# Fitting a nanobody to a helical surface

Our target is ABC-three component system middle component 5, a protein from Rhodobacterales. The site is mostly helical and mixes hydrophobic side chains with polar and charged ones.

Target sequence: MIGRLWFAQLDIYDCMRRMACLMSLRPDGFFRERLYILDFYFANSPMLHHTKMKIDVRSQFRELRIPRPEKSFVTYPSARLLFHQMEPVQKDALSALLGKGLAQPVKDDPRVLTLSAEGRSLYDSKLRHHIDDHEIDLATFLIEDFGPVGEDGMRALRESTGLRRAS

Starting nanobody (VHH) sequence: QVQLQESGGGLVQPGGSLRLSCAASGRTSNIVAASWFRQAPGKEREFVAVAFWIFGITFYADSVQGRFTVSRDDAKNTVYLQMNSLKPEDTAVYYCAIDLREGTNKYSVYWGQGTQVTVSA

Structure prediction before any mutation:
Amino acid sequence: MIGRLWFAQLDIYDCMRRMACLMSLRPDGFFRERLYILDFYFANSPMLHHTKMKIDVRSQFRELRIPRPEKSFVTYPSARLLFHQMEPVQKDALSALLGKGLAQPVKDDPRVLTLSAEGRSLYDSKLRHHIDDHEIDLATFLIEDFGPVGEDGMRALRESTGLRRAS
Amino acid sequence: QVQLQESGGGLVQPGGSLRLSCAASGRTSNIVAASWFRQAPGKEREFVAVAFWIFGITFYADSVQGRFTVSRDDAKNTVYLQMNSLKPEDTAVYYCAIDLREGTNKYSVYWGQGTQVTVSA
């Protein structure tokens, strides 16, 4: 157990922190569904061991030294169940980033979301200090190797993870 | 370590207002959120409001939404709870809590000693 209060509000804060980190590392932006799936693995990195990866991607993943999930009768539900359970928190977190003007749709494609100038400034000046170096390494892997941006990458991401979410 | 001191409690008539303060001292550079909780006699401690340091957002329990406002003064490391339209049901000891991020997956919670709020005719 981590030494913080377990409130729904802190879950939303942590999700906003993770999403801002992902968006800072990919300034071209994300479809909502891609952001939700990558955020899920950012929060639940041991579940990456249960995804399909090409051999070069799996080699990069091994360098992160993420431990495998331990089997437990009560500890780790399936990735699909856990991803479904995260939906309200992820929607609320993204709505908060958008409503505060910290994230925004791209002008030429409103389906793609990026950090705003205000969101980038907040990340660089304050939020980055709440992101550990290993979290940067994981987020970089998620964006660059595991789920790179692109239309074909969305289909590949769904296939490798078995996850999808209607936006 | 962090020390928290609440103040501003007291006796007030229904419909009245109070402003609670929570001053944080010590090592405060990594504050994530400041929260208010309350505990009435015989009841469990319940969430009232939270102000997040980084994102400038707040959340409120349904029972206080629209009546209470949480705010902060970053320069003074102080969190406030403005309580308006007070009801007898708001009678409780009010506690300030601060969440700090100390490192990778490492958070600490610090609690104040509490301040009594009594709403009575």
């Amino acid at each position: 157990m981590i030494g913080r209060l377990w409130f729904a509000q802190l879950d939303i804060y942590d999700c906003m922190r993770r999403m801002a980190c992902l968006m800072s590392l990919r300034p071209d932006g994300f479809f909502r569904e891609r952001l939700y799936i990558l955020d899920f693995y950012f929060a639940n990195s041991p579940m990456l061991h249960h995804t399909k990866m090409k051999i070069d991607v799996r080699s990069q993943f091994r360098e992160l030294r993420i431990p495998r999930p331990e089997k437990s009768f009560v500890t780790y539900p399936s990735a699909r169940l856990l991803f479904h359970q995260m939906e309200p928190v992820q929607k609320d977190a993204l709505s908060a980033l958008l409503g505060k003007g910290l994230a925004q749709p791209v002008k030429d494609d409103p389906r793609v979301l990026t950090l705003s100038a205000e969101g980038r400034s907040l990340y660089d000046s304050k939020l980055r200090h709440h992101i550990d170096d290993h979290e940067i390494d994981l987020a970089t892997f998620l964006i660059e190797d595991f789920g790179p941006v692109g239309e074909d990458g969305m289909r590949a991401l769904r296939e490798s993870t078995g996850l999808r979410r209607a936006s | 370590q962090v020390q928290l001191q609440e103040s501003g409690g007291g006796l007030v008539q229904p419909g009245g207002s109070l402003r609670l303060s929570c001053a944080a001292s010590g090592r405060t550079s990594n504050i994530v959120a400041a929260s208010w909780f309350r505990q009435a006699p015989g009841k469990e401690r319940e969430f009232v409001a939270v102000a997040f340091w980084i994102f400038g957002i707040t959340f409120y329990a349904d029972s206080v939404q629209g009546r209470f406002t949480v705010s902060r003064d970053d320069a003074k490391n102080t969190v406030y709870l403005q309580m308006n339209s007070l009801k007898p049901e708001d009678t409780a000891v009010y506690y300030c809590a601060i969440d700090l991020r100390e490192g990778t997956n490492k958070y600490s919670v610090y609690w104040g000693q509490g301040t009594q709020v009594t709403v009575s005719a």

Every structure here is computed, and every verdict on binding is a prediction drawn from the modelled interface rather than a measurement. Numbering runs sequentially along each chain, not by an antibody scheme.

At the outset, the binder's CDR2 loop lies against target Y13, M16 and L127, CDR1 also touches Y13, and CDR3 reaches from target L5 to D132. Each trial makes replacements in the parent sequence, meaning the best design so far, and is judged against it.

## Trial 1

Is there any binding penalty from F55S, D99W and R101V? Yes, a large one is predicted.

In the parent sequence, F55 of CDR2 nestles among target Y13, M16 and several leucines. In CDR3, D99 touches target L5 and R101 pairs with target D132 and E135. The variant cannot be placed reliably. Losing the phenyl ring is a plausible cause, but the replacements cannot be separated.

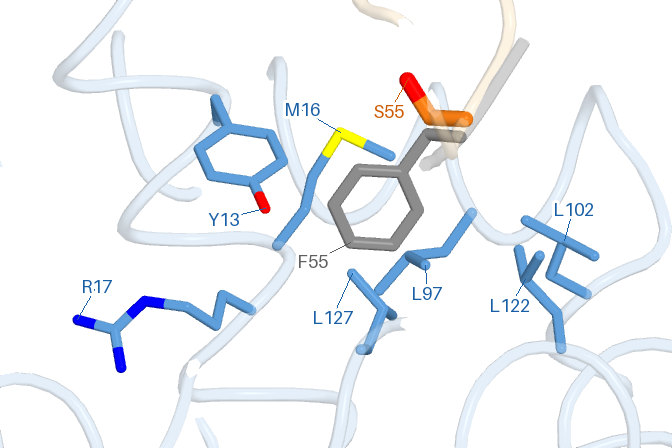
F55S is shown with the old side chain gray, the new one orange, and target residues including Y13, M16 and L127 blue. Dashes in these pictures mark polar contacts in a single prediction; the text counts only contacts that most of the models share.

## Trial 2

True or false: relative to the parent sequence, F52K and F55L would favor binding. False; they are predicted to disfavor it strongly.

Both CDR2 rings originally rest against target Y13, with F52 also covering target Q9 and L10. No trustworthy pose emerges, so we can only infer that burying lysine's charge, shrinking residue 55, or both, suits this surface poorly.

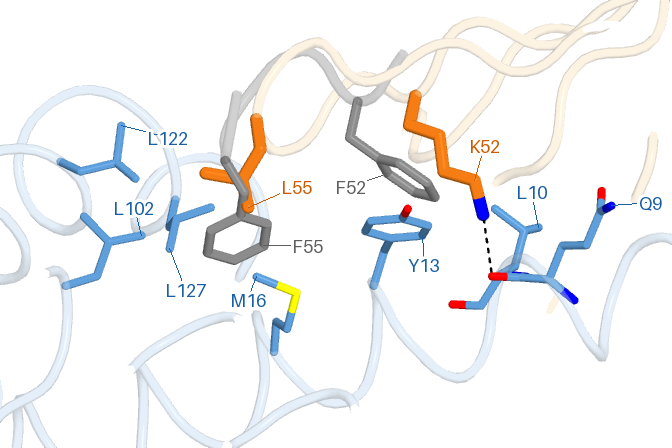
F52K and F55L appear with target Q9, L10, Y13 and M16.

## Trial 3

Would F52L hurt how this binder sticks to the target? No, it is actually predicted to help.

Leucine keeps the contacts with target Q9 and Y13 but gives up L10, which binder D99 now touches. Binder I54 loses target Y13. A smaller hydrophobic side chain may fit more comfortably, though the contacts alone do not explain the gain. F52L is carried forward.

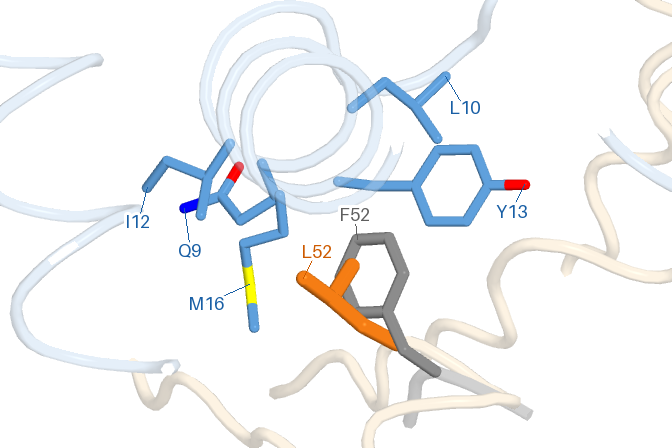
F52L is shown beside target Q9, L10 and Y13.

## Trial 4

Do A33L and D99L carry a binding penalty? None; the prediction is a bonus.

In CDR1, A33 only grazes target L10, whereas leucine reaches target W6 and Q9. In CDR3, L99 keeps aspartate's contact with L10 and adds W6. Binder A97 and V109 also meet that tryptophan. Enclosing its ring in nonpolar groups probably helps, although neither replacement can claim the credit alone. Both join the parent sequence.

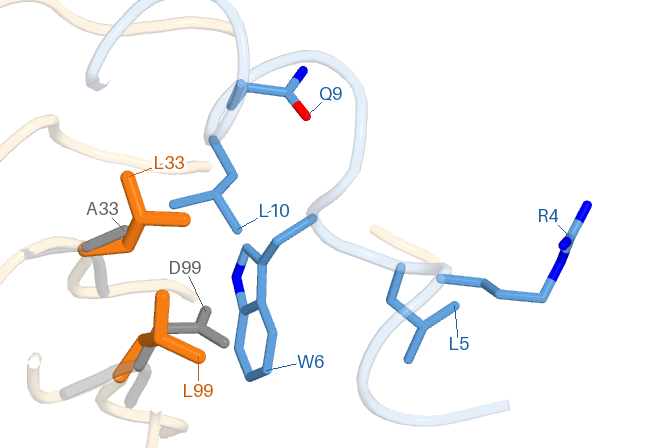
A33L and D99L appear with target L5, W6, Q9 and L10.

## Trial 5

True or false: T104P would favor binding. False; predicted binding is about the same.

T104 in CDR3 hydrogen-bonds to target D132 and H134. Proline has neither a hydroxyl nor a backbone NH, and instead simply rests against those residues. Perhaps that packing offsets the lost bonds. The parent sequence keeps threonine.

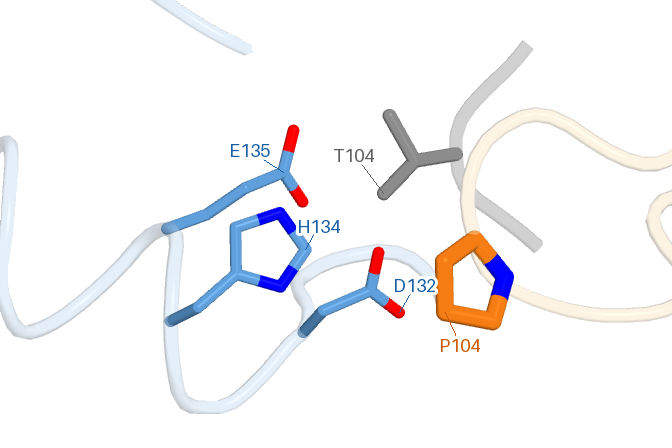
T104P is shown near target D132, H134 and E135.

## Trial 6

Would I54L and I57T hurt the binder's hold? Yes, they are predicted to hurt it badly.

In CDR2, I54 lies against target L122, K126, L127 and H130, and leucine loses L122. I57 sits on target M16, A96 and K100, which the smaller, more polar threonine hardly reaches. Binder F55 picks up L122, but thinner hydrophobic packing seems to outweigh that.

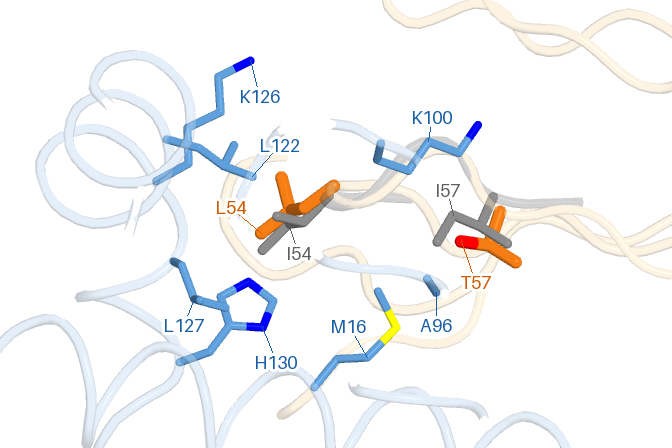
I54L and I57T appear with target M16, A96, K100, L122 and L127.

## Trial 7

Any binding penalty from L33H and L52R? Yes, a heavy one is expected.

Binder H33 keeps target W6, loses Q9 and hydrogen-bonds to the L5 backbone. Binder R52 stays on target Y13 and adds a salt bridge to D11. Yet the pose shifts, and binder V32, V50 and I54 lose packing contacts. The new polar bonds apparently cannot repay the disturbed fit.

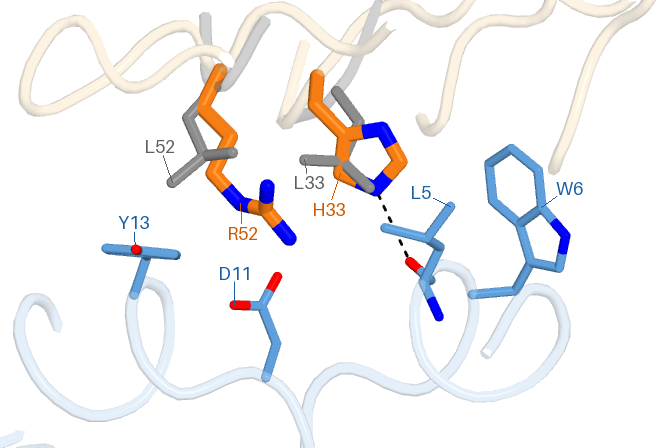
L33H and L52R appear with target L5, W6, D11 and Y13, the old binder laid onto the variant's pose.

## Trial 8

True or false: A97N, R101W and G103S would favor binding. True, according to the prediction.

All lie in CDR3. N97 keeps alanine's contact with target W6 and adds a hydrogen bond to it. R101 forms salt bridges with target D132 and E135 but sits near the positive target R17; tryptophan gives up those bridges and lies against target R17 and H130. S103, like glycine, only brushes D132, while binder T104 gains a hydrogen bond to E135.

Relief of charge repulsion and the new bonds may each contribute. All three replacements are carried forward.

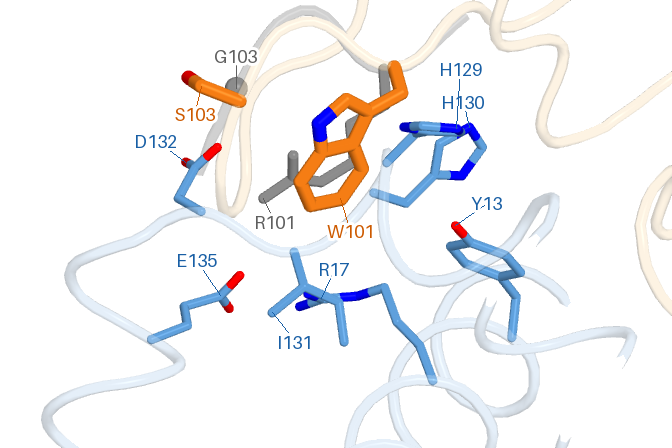
R101W and G103S are shown with target R17, H130, D132 and E135.

## Trial 9

Would I57L and L99I hurt how the binder sticks? No, little effect is predicted.

Binder L57 covers target M16, A96 and K100 just as isoleucine does. Binder I99 keeps target W6 but loses L10, while binder F55 and W101 gain contacts nearby. These swaps preserve size and hydrophobicity, which probably explains the tolerance. Neither is kept.

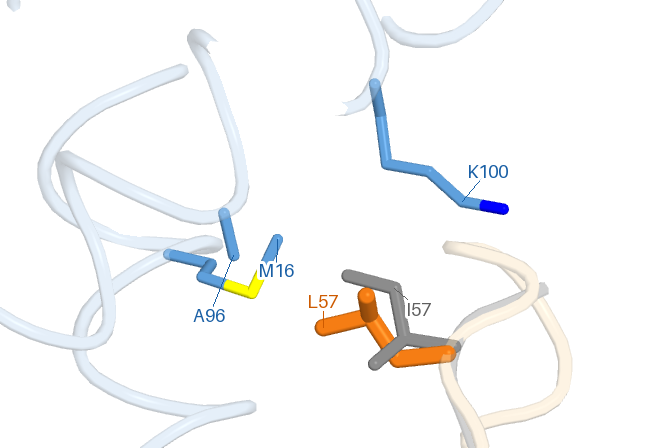
I57L appears beside target M16, A96 and K100.

## Trial 10

Is there a binding cost to F55L, L99D and Y107F? Yes, the computed cost is large.

Binder L55 no longer reaches target L102. Binder D99 hydrogen-bonds to target W6 but leaves L10, and brings charge into a nonpolar cluster. In CDR3, F107 still touches L10 but lacks tyrosine's hydroxyl and loses the bond to target D14. Any of these could matter.

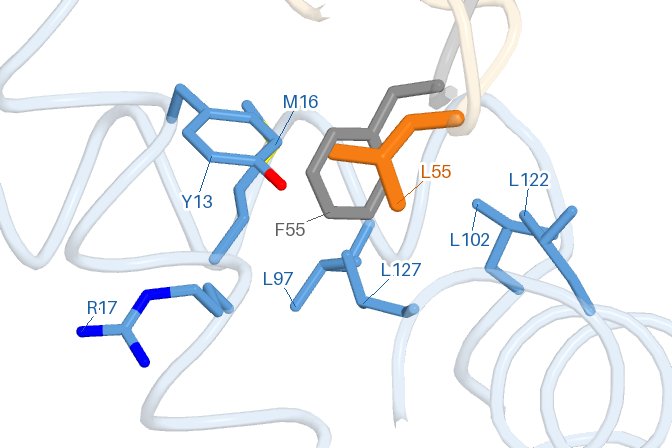
F55L is shown among target Y13, M16, L102 and L127.

## Trial 11

True or false: I31Q would favor binding. False; it is predicted to weaken binding.

This CDR1 position scarcely touches target H130 with either side chain, so its own contacts explain little. Elsewhere, binder I57 loses target A96, and framework D74 loses its salt bridge to target K126. Isoleucine may help by holding the binder's loops in shape.

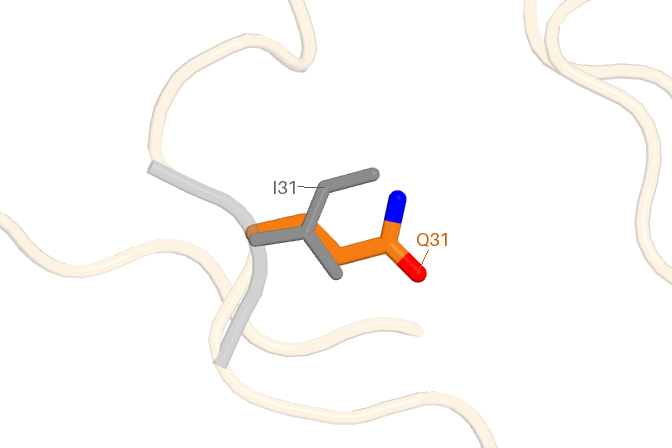
I31Q is shown with no target residue close enough to draw.

## Trial 12

Would I54R, F59I and Y107R hurt binding? Yes, severe harm is predicted.

In the parent sequence, I54 lies among target L122, K126, L127 and H130, F59 of CDR2 covers target Q9 and I12, and Y107 bonds to target D14. The variant has no dependable pose. Arginine beside leucines and a lysine looks unfavorable, but that is only one possible cause.

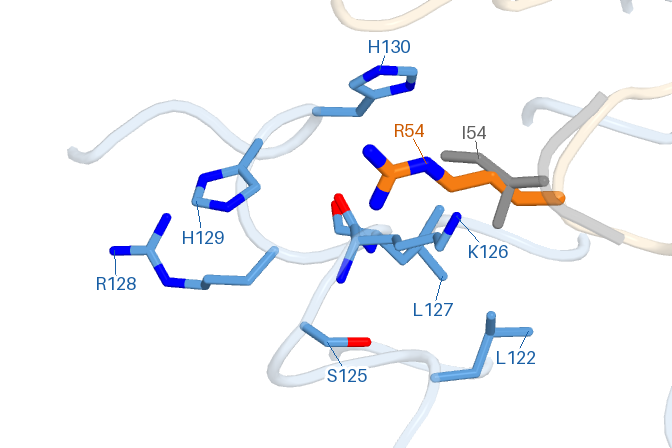
I54R is laid onto the parent's pose beside target L122, K126, L127 and H130.

## Trial 13

Any binding penalty from F55Y and F59L? Yes, a penalty is predicted.

Binder Y55 gains hydrogen bonds to the target backbone at Y13 and R17 but loses L102. Binder L59 only skims target Q9 and I12, where phenylalanine sits snugly, and binder L52 loses Y13. The added bonds seem not to make up for the lost packing.

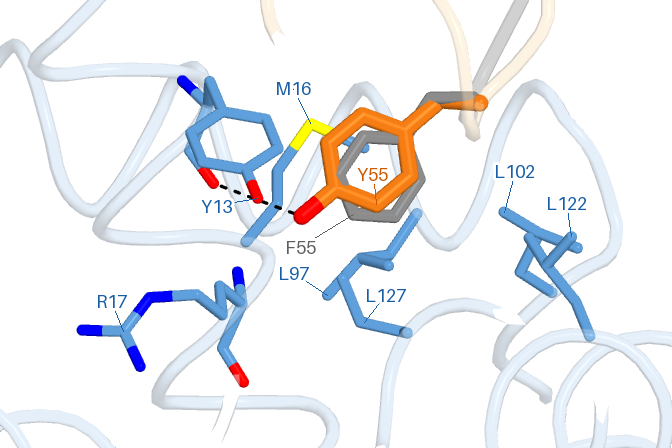
F55Y appears with target Y13, M16, R17 and L102.

## Trial 14

True or false: Y107D would favor binding. False; modelled binding is far weaker.

Binder Y107 rests on target L10 and hydrogen-bonds to D14. Aspartate abandons both for a salt bridge with target R4, and contacts also change in CDR2. This lone replacement isolates the position: a ring tipped with a hydroxyl probably suits a leucine and a carboxylate much better than a short acid does.

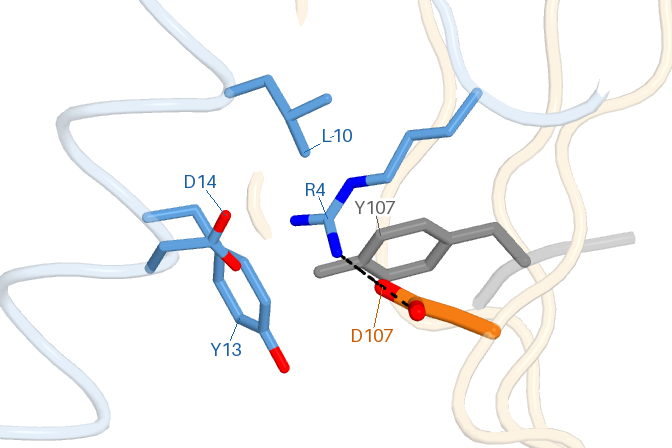
Y107D is shown with target R4, L10, Y13 and D14.

## Trial 15

Would S35T, L99A and Y107L loosen the binder's grip? Yes, they are expected to loosen it greatly.

The binder settles differently. In CDR1, T35 meets target F7, whereas serine grazes target W6. Binder A99 loses W6 and hardly reaches target L10, and binder L107 trades target L10 and D14 for I2. Smaller CDR3 side chains may no longer anchor the original pose.

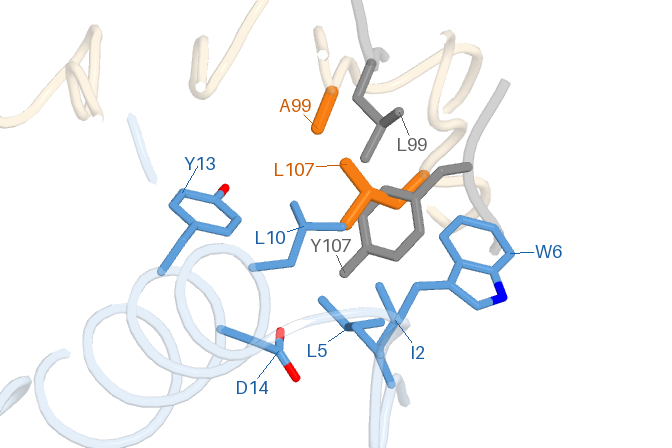
L99A and Y107L appear with target I2, W6, L10 and D14.

## Trial 16

Do N30G, I31V and L99W bring a binding penalty? Yes, the prediction says they do.

Binder positions 30 and 31 in CDR1 remain at the fringe, near target H130, and binder W99 touches target W6 and L10 as leucine does. The salt bridge from binder D74 to target K126 disappears, but the local contacts offer no clear explanation.

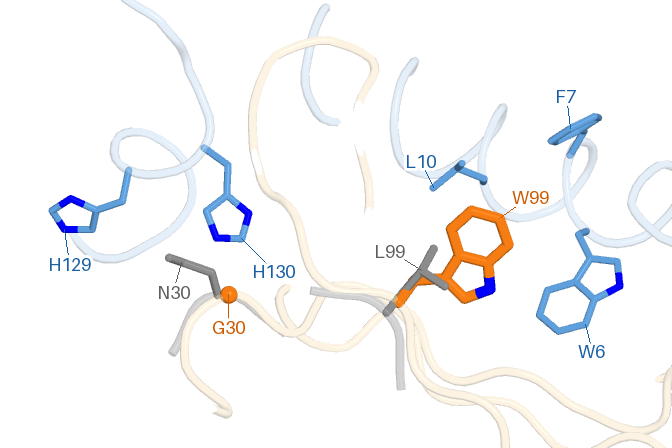
N30G and L99W are shown with target W6, L10, H129 and H130.

## Trial 17

True or false: F55R and G56N would favor binding. False; they are predicted to disfavor it sharply.

Binder F55 occupies a largely hydrophobic hollow, and its CDR2 neighbor G56 bonds through its backbone to target K100. No reliable pose is found for the variant. Arginine may be costly to bury, and asparagine may strain a backbone shape that glycine allows.

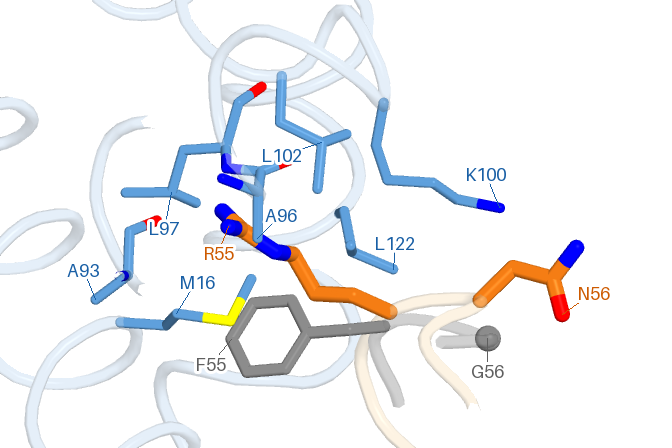
F55R and G56N are laid onto the parent's pose near target M16, K100 and L102.

## Trial 18

Would I31R hurt how this binder sticks? Yes, it is predicted to hurt a great deal.

Isoleucine only brushes target H130, and arginine finds no consistent partner. Despite some new packing elsewhere, binder I57 loses target M16, binder D74 its bridge to target K126, and binder T104 its bond to target H134. As with glutamine, an indirect effect on loop shape seems likely.

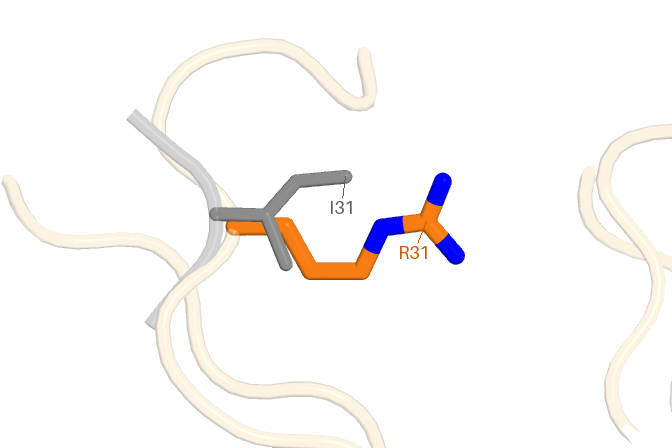
I31R is shown with no target residue near enough to include.

## What does this target want from a binder?

The best design comes from trial 8 and carries A33L, F52L, A97N, D99L, R101W and G103S. It is predicted to bind far better than the start, with a confidently modelled interface.

Final sequence: QVQLQESGGGLVQPGGSLRLSCAASGRTSNIVLASWFRQAPGKEREFVAVALWIFGITFYADSVQGRFTVSRDDAKNTVYLQMNSLKPEDTAVYYCNILLWESTNKYSVYWGQGTQVTVSA

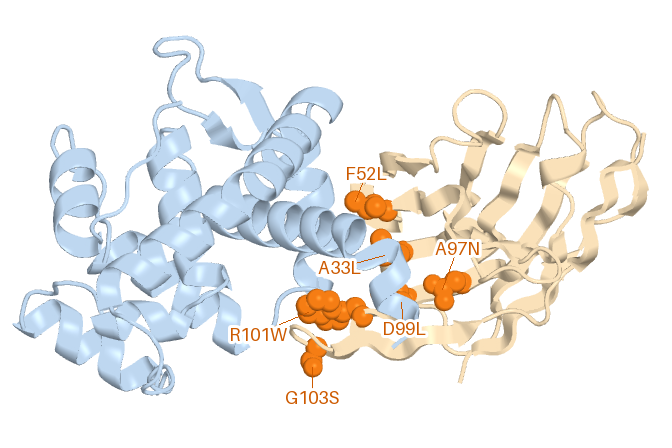
The whole final complex shows the target in pale blue, the binder in pale orange, and side chains that differ from the start as orange spheres.

The predictions favor a hydrophobic CDR2: leucine at 52 against target Y13, isoleucine at 54 against target L122 and L127, and phenylalanine at 55 among target Y13, M16 and L102. Isoleucine or leucine at 57 covers target M16, and phenylalanine at 59 covers target Q9 and I12. Every variant replacing F55 fares worse, though none changes it alone.

They also favor surrounding target W6 and L10 with binder L33 and L99, with framework F37 and a hydrogen bond from binder N97 engaging W6 as well. Further along CDR3, the preferred design sets tryptophan at 101 against target R17 and H130, and tyrosine at 107 between target L10 and D14. Position 104 accepts threonine or proline.

The predictions argue against putting charge into the hydrophobic CDR2 positions, shrinking 99 or 107, or making 31 polar, even though it hardly touches the target. On this surface, a new hydrogen bond or salt bridge is not expected to improve binding when it comes at the expense of close packing.